Interviewer: Which residue stands out at this site on the protein TonB?

Designer: A loop phenylalanine, which the starting nanobody surrounds with side chains from its framework and all three CDRs.

Interviewer: The target sequence is: MNKRLSSILCAAILSFGATFYGGLYAQETDDERLTRLSDNAEFYTLVKRSAPEYPRRAQRIGKEGYVVIEYTINPEGQVVDPKVIDADPAEYFEEAALAAIKKWKYRAEFNGVEPDLALARTRMRFALQ

The starting nanobody is: EVQLVESGGGLVQTGDSLRLSCAASGSTNGNQLYAWFRQAPGKQRELVARVSESGSTAYADFAKVRFTISRDTAKQTVYLQMSSLRPEDTAVYYCAVVEGFTLYWGQGTQVTVSS

Modelled complex:
Amino acid sequence: MNKRLSSILCAAILSFGATFYGGLYAQETDDERLTRLSDNAEFYTLVKRSAPEYPRRAQRIGKEGYVVIEYTINPEGQVVDPKVIDADPAEYFEEAALAAIKKWKYRAEFNGVEPDLALARTRMRFALQ
Amino acid sequence: EVQLVESGGGLVQTGDSLRLSCAASGSTNGNQLYAWFRQAPGKQRELVARVSESGSTAYADFAKVRFTISRDTAKQTVYLQMSSLRPEDTAVYYCAVVEGFTLYWGQGTQVTVSS
């Protein structure tokens, strides 16, 4: 029974485990990063908000709804990589909501610890007046 | 208008701990963001730590291990607990708050760390 060859392969696995001597700061998990980015959003103040244009197709037939956008705020206060994560009804309001949020501007409060990104979500509601 | 008064500075030795306090008055019940800054002789003022109304914090690299920012909302007071103090921590420490769109500063408190 040649189980000793498995022991040699375990030694190679232990060589891979030597990476645990790496610095603590090299091992931030995705969950830790997302938490940090979400916490950062509390230090950004929305200072310029552009309202979306109501889509003509939706206006003609009386459609109302909402879009939820997830996006990043950079240290310059710009919206980066906006993504629709929910919309009801689908295929009516997404383009209008994305066009509006790209014009938003933030002010970073007490920006002087790591100029880091923030993760934010916004619900945009479309209602007829 | 918000007024900020720092206290708790002084002369200490290397390795000592010190707690700075910042009492706020005249503030509203709005969302408030607090920070501690410091300025050493001949250097630019630098952020030490910040705290949100919900208690989220962030620290400069030099402060991450040795300093803790906290707040007592009932007393409208923000603290900076400093541990393992070093001569390079010698500076005037300033409290700051953002309320709405306005930034307010305290007058500062001196911390001197002798070798």

How should I read the results?

Designer: Structures and effects alike come from computation, not experiment. Numbering runs sequentially along each chain, without an antibody scheme. Every replacement is in the binder, and the contact partners are TonB's.

Interviewer: Take p.Ser52Ala, p.Ser54Asn, p.Val98Asn and p.Gly100Glu. Both CDR2 serines hydrogen-bond to Glu42; in CDR3, Val98 rests against Glu109 and Phe110, and Gly100 grazes Arg107. Does this variant show enhanced affinity over the start?

Designer: No, predicted affinity is greatly diminished, and no reliable pose emerges. Disturbing the Glu42 bonds or putting a polar group beside Phe110 could be responsible, but the effects can't be separated.

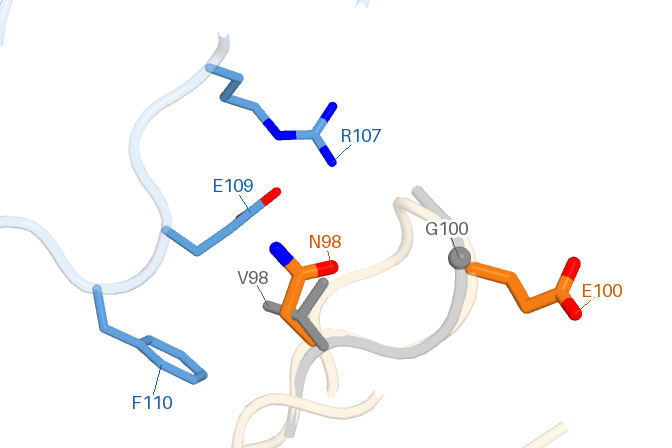
The replacements p.Val98Asn and p.Gly100Glu are overlaid on the earlier pose, with old side chains gray, new ones orange, and target Arg107, Glu109 and Phe110 blue. The close-ups each come from a single predicted structure, whose polar contacts are dashed; only those that persist from model to model count as bonds in the text.

Interviewer: Consider p.Tyr34Trp, p.Ser56Ile, p.Ala58Arg and p.Phe101Gly. Tyr34 in CDR1 grazes Phe110. In CDR2, Ser56 touches Asp39 and hydrogen-bonds to Glu42, while Ala58 meets Val113. Phe101 in CDR3 lies against Thr45 and Val47. Does the set improve binding, or is it a liability?

Designer: It improves predicted binding and becomes the incumbent, the design that further replacements build on. Ile56 trades the Glu42 bond for contact with Phe43, keeping Asp39. Arg58 lies against Phe43 and hydrogen-bonds to Asn40 and the Arg36 backbone. Trp34 only brushes Phe110, as Gly101 does Arg107. Fuller engagement of the target's helical patch probably helps, though no single replacement can take credit.

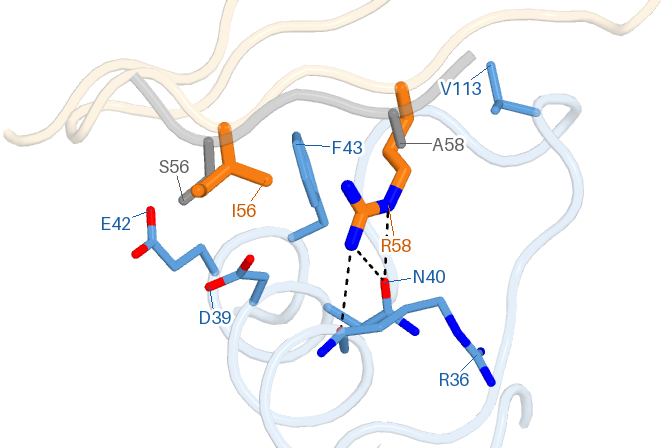
The replacements p.Ser56Ile and p.Ala58Arg appear with target Arg36, Asp39, Asn40, Glu42, Phe43 and Val113.

Interviewer: Leu33 in CDR1 touches Phe43, Glu109 and Phe110, and Ile56 touches Asp39 and Phe43. Could p.Leu33Asp with p.Ile56Val cost the binder some of its grip?

Designer: Yes, the modelled grip loosens sharply, leaving no dependable pose. Burying a carboxylate between aromatic rings and near Glu109 is probably costly, though the shorter valine may contribute.

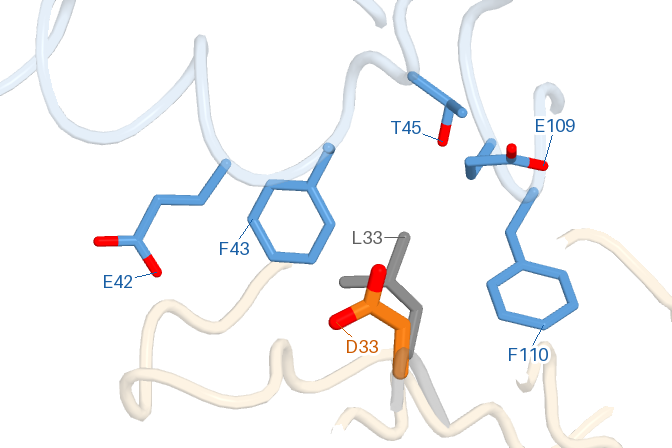
The replacement p.Leu33Asp is overlaid on the earlier pose near target Phe43, Glu109 and Phe110.

Interviewer: Arg58 bonds to Asn40 and the Arg36 backbone while leaning on Phe43. Is p.Arg58Ile likely to be harmful to binding?

Designer: Yes, it's predicted to be very harmful, with no convincing placement of the binder. Isoleucine lacks arginine's reach and side-chain hydrogen-bond donors, which suggests that hydrophobic contact alone is insufficient here.

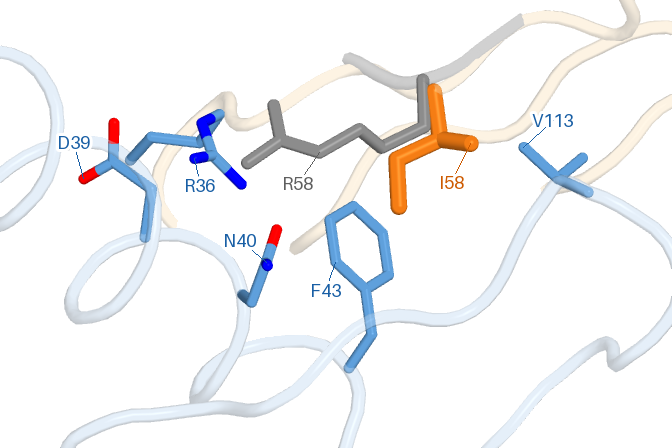
The replacement p.Arg58Ile is overlaid on the earlier pose near target Arg36, Asn40 and Phe43.

Interviewer: Now p.Arg50Ser, p.Val51Tyr, p.Arg58Lys and p.Gly101Ala. Arg50 in CDR2 touches Phe43 and Phe110 and hydrogen-bonds to the backbone of Glu109 and Phe110. Arg58 holds Arg36, Asn40 and Phe43; Val51 skims Phe43, and Gly101 skims Arg107. Is affinity enhanced over the incumbent?

Designer: No, computed affinity is much diminished, and the pose is unresolved. Serine seems too short to bridge the target's helix and loop as Arg50 does, and lysine offers fewer bonding geometries than arginine. Neither explanation is isolated here.

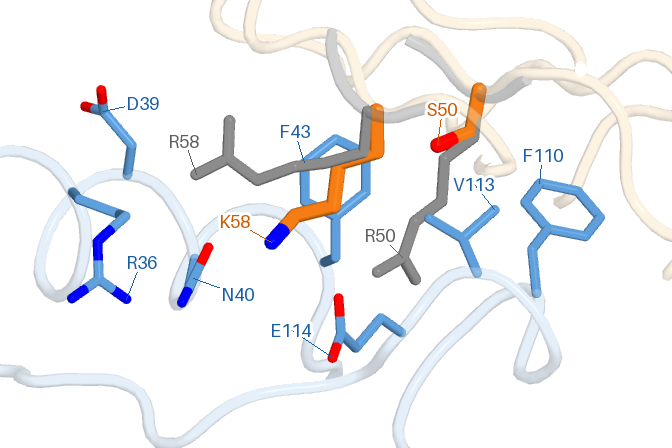
The replacements p.Arg50Ser and p.Arg58Lys are overlaid on the earlier pose near target Arg36, Asn40, Phe43 and Phe110.

Interviewer: Back to Leu33, amid Phe43, Glu109 and Phe110. Does p.Leu33Ser alone improve binding, or is it a liability?

Designer: It's a major predicted liability, yielding no trustworthy pose. Serine is uncharged, so losing hydrophobic contact with the two rings appears damaging in itself.

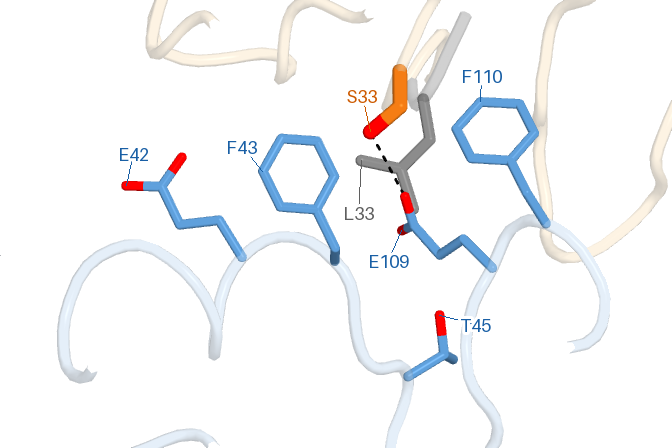
The replacement p.Leu33Ser appears with target Phe43, Glu109 and Phe110.

Interviewer: Ile56 sits against Asp39 and Phe43. Could p.Ile56Met cost some grip?

Designer: Yes, the predicted grip loosens greatly, and the new contacts can't be assigned. Both residues are hydrophobic, so shape may matter: methionine is longer and more flexible than branched isoleucine.

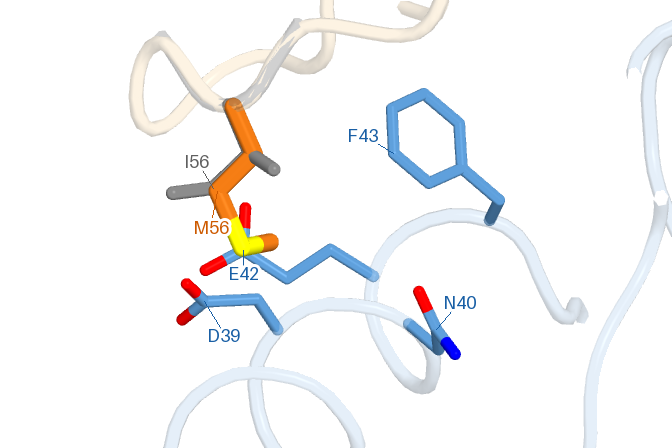
The replacement p.Ile56Met is overlaid on the earlier pose near target Asp39, Asn40, Glu42 and Phe43.

Interviewer: Take p.Leu33Lys, p.Tyr59His, p.Val97Ile and p.Leu103Trp. Leu33 meets Glu109 and both phenylalanines, while Tyr59 in CDR2 has no consistent partner. In CDR3, Val97 brushes Phe110 and Leu103 presses against it. Is this likely to be harmful?

Designer: Yes, severe harm is expected, and no clear pose forms. Lysine brings charge between the rings, and tryptophan may crowd Phe110, but the blame can't be apportioned.

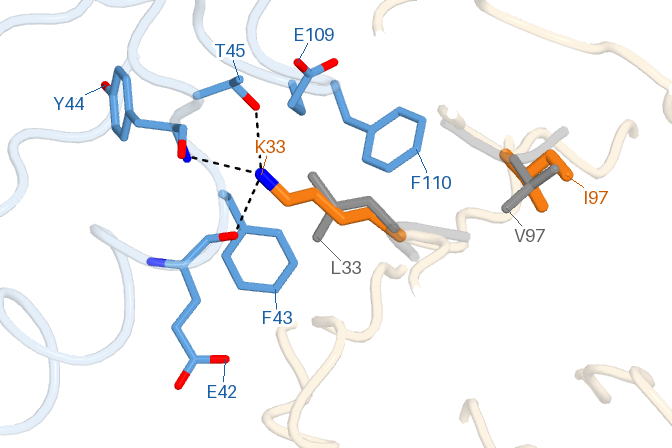
The replacements p.Leu33Lys and p.Val97Ile appear with target Glu42, Phe43, Glu109 and Phe110.

Interviewer: Leu33 and Val98 both touch Glu109 and Phe110, with Leu33 also reaching Phe43. Does the variant with p.Leu33Val and p.Val98Ala show enhanced affinity?

Designer: Yes, predicted affinity is enhanced, and both replacements join the incumbent. Val33 and Ala98 keep the same partners, so the contacts don't explain the gain. Perhaps smaller nonpolar side chains let the target's loop settle more comfortably.

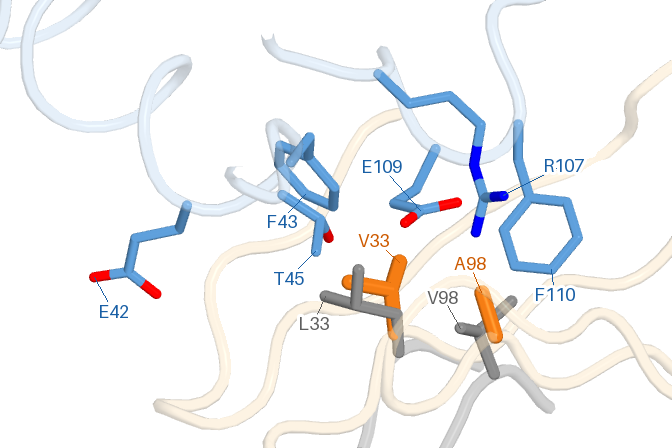
The replacements p.Leu33Val and p.Val98Ala appear with target Phe43, Glu109 and Phe110.

Interviewer: Ser54 hydrogen-bonds to Glu42. Is p.Ser54Asp an improvement or a liability?

Designer: A large liability in the prediction, with no credible pose. Serine's hydroxyl can donate a hydrogen bond to that carboxylate, whereas aspartate would probably repel it.

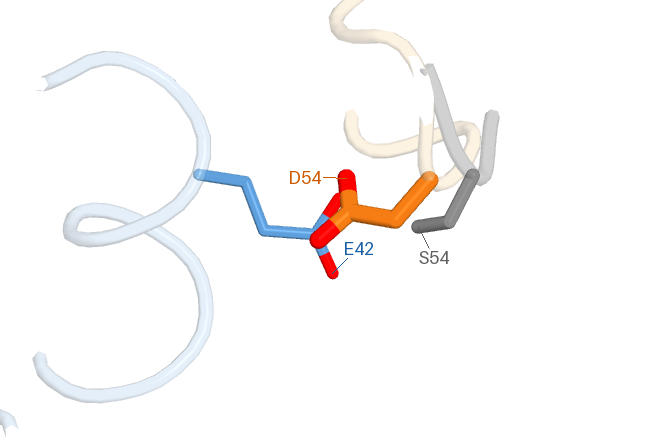
The replacement p.Ser54Asp is overlaid on the earlier pose beside target Glu42.

Interviewer: Ile56 touches Asp39 and Phe43, and the incumbent's Gly101 now makes a backbone hydrogen bond to Arg107. Could p.Ile56Thr with p.Gly101Phe weaken the grip?

Designer: Yes, the computed grip loosens a great deal. Thr56 keeps both partners and adds a hydrogen bond to Glu42, while Phe101 meets Val47 but loses the Arg107 bond. That loss, or less hydrophobic cover for Phe43, may outweigh the new contacts.

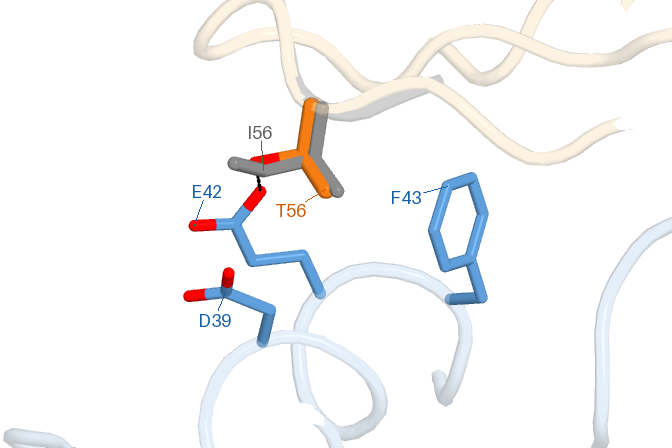
The replacement p.Ile56Thr appears with target Asp39, Glu42 and Phe43.

Interviewer: Leu103 lies against Phe110. Is p.Leu103Thr likely to be harmful?

Designer: No, it's predicted to be beneficial, and it enters the incumbent. Thr103 still touches Phe110, so no new contact accounts for this. A smaller, more polar residue may fit better beside the ring.

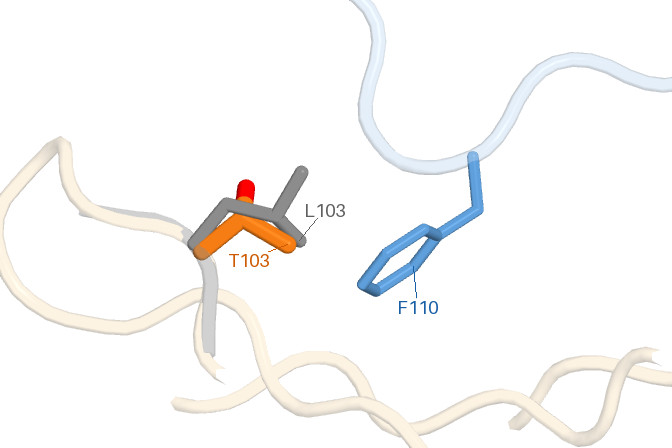
The replacement p.Leu103Thr appears beside target Phe110.

Interviewer: Ala96 in CDR3 also touches Phe110. Does p.Ala96Tyr enhance affinity over the incumbent?

Designer: No, modelled affinity falls steeply, and the binder has no well-defined placement. Tyrosine probably fills the space that the target's ring needs.

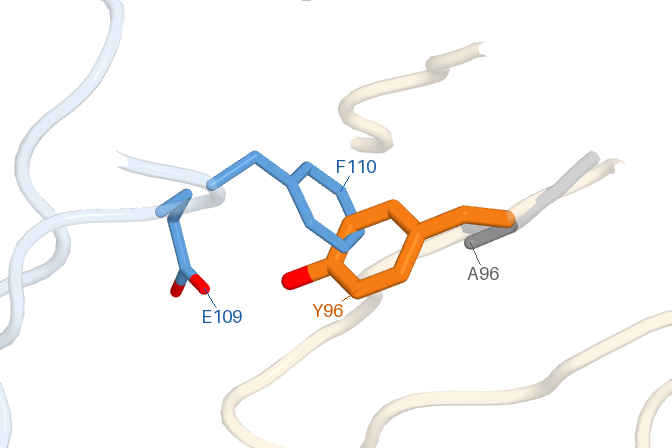
The replacement p.Ala96Tyr is overlaid on the earlier pose near target Glu109 and Phe110.

Interviewer: Ile56 still rests on Asp39 and Phe43. Does p.Ile56Asp improve binding, or is it a liability?

Designer: It's a serious predicted liability. Asp56 puts negative charge close to Asp39 and Glu42, and the binder's Arg58 loses its bond to the Arg36 backbone. Repulsion plausibly unsettles the neighbouring contacts too.

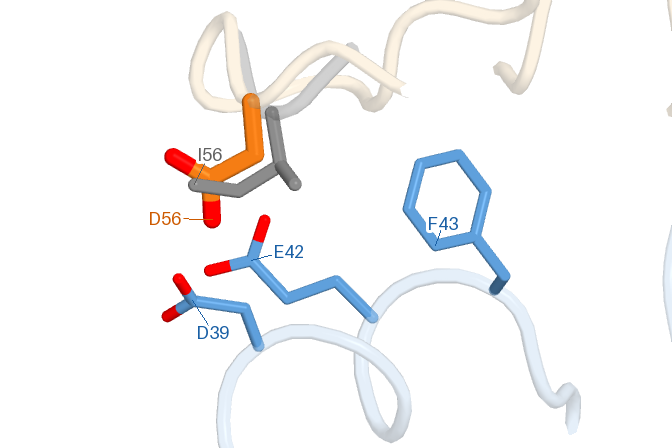
The replacement p.Ile56Asp appears with target Asp39, Glu42 and Phe43.

Interviewer: Consider p.Ile56Thr, p.Arg58Asn, p.Gly101Phe and p.Thr103Asn. Ile56 meets Asp39 and Phe43; Arg58 holds Arg36, Asn40 and Phe43; Gly101 bonds to Arg107; Thr103 touches Phe110. Could these cost some grip?

Designer: Yes, the predicted grip loosens drastically, and the pose shifts. Thr56 bonds to Glu42 but leaves Phe43, Asn58 retains only Phe43, and Phe101 exchanges Arg107 for Val47. Asn103 still touches Phe110, but the binder's framework Leu47 no longer does. Several lost anchors probably add up.

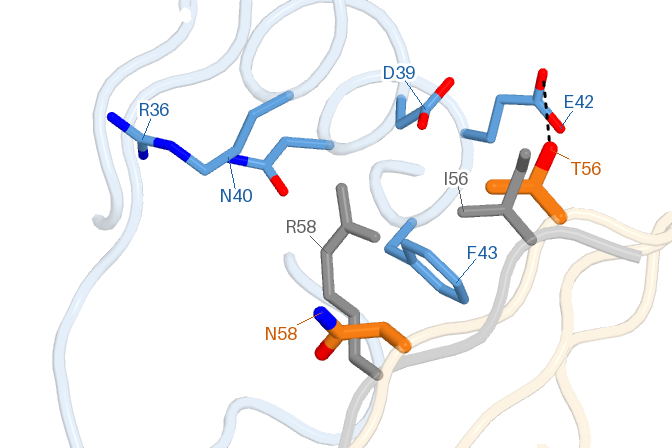
The replacements p.Ile56Thr and p.Arg58Asn appear with target Arg36, Asp39, Asn40, Glu42 and Phe43.

Interviewer: Which design comes out best overall?

Designer: The incumbent carrying p.Leu33Val, p.Tyr34Trp, p.Ser56Ile, p.Ala58Arg, p.Val98Ala, p.Phe101Gly and p.Leu103Thr. Its predicted binding is far better than the start's, with moderate confidence in the interface.

Its sequence is: EVQLVESGGGLVQTGDSLRLSCAASGSTNGNQVWAWFRQAPGKQRELVARVSESGITRYADFAKVRFTISRDTAKQTVYLQMSSLRPEDTAVYYCAVAEGGTTYWGQGTQVTVSS

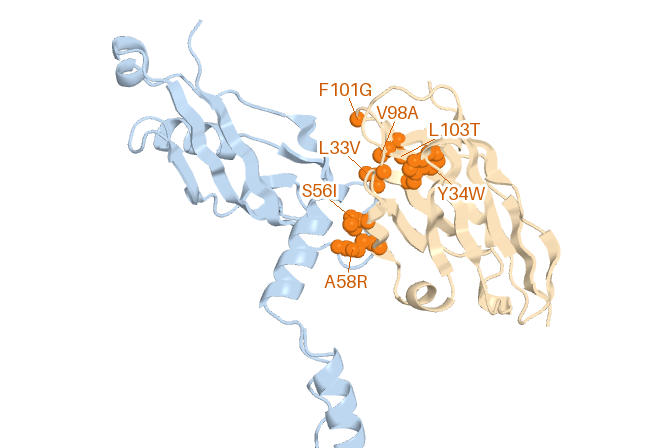
The whole complex shows the target in pale blue and the binder in pale orange, with side chains that differ from the start as orange spheres.

Interviewer: What does TonB want from a binder here?

Designer: The predictions favor a roomy, largely nonpolar pocket for its Phe110. The binder lines it with Ala35, Phe37 and Leu47, a compact hydrophobic residue at 33, alanines at 96 and 98, and threonine at 103. Arg50 bridges the target's two phenylalanines, and Gly101 offers a backbone bond to Arg107.

Against the target's helical patch, they favor binder serines at 52 and 54 for Glu42, isoleucine at 56 over Phe43, and arginine at 58 reaching Asn40 and the Arg36 backbone. They disfavor acids at 54 or 56, methionine at 56, polar or charged residues at 33, bulk at 96, and giving up the hydrogen bonds at 58.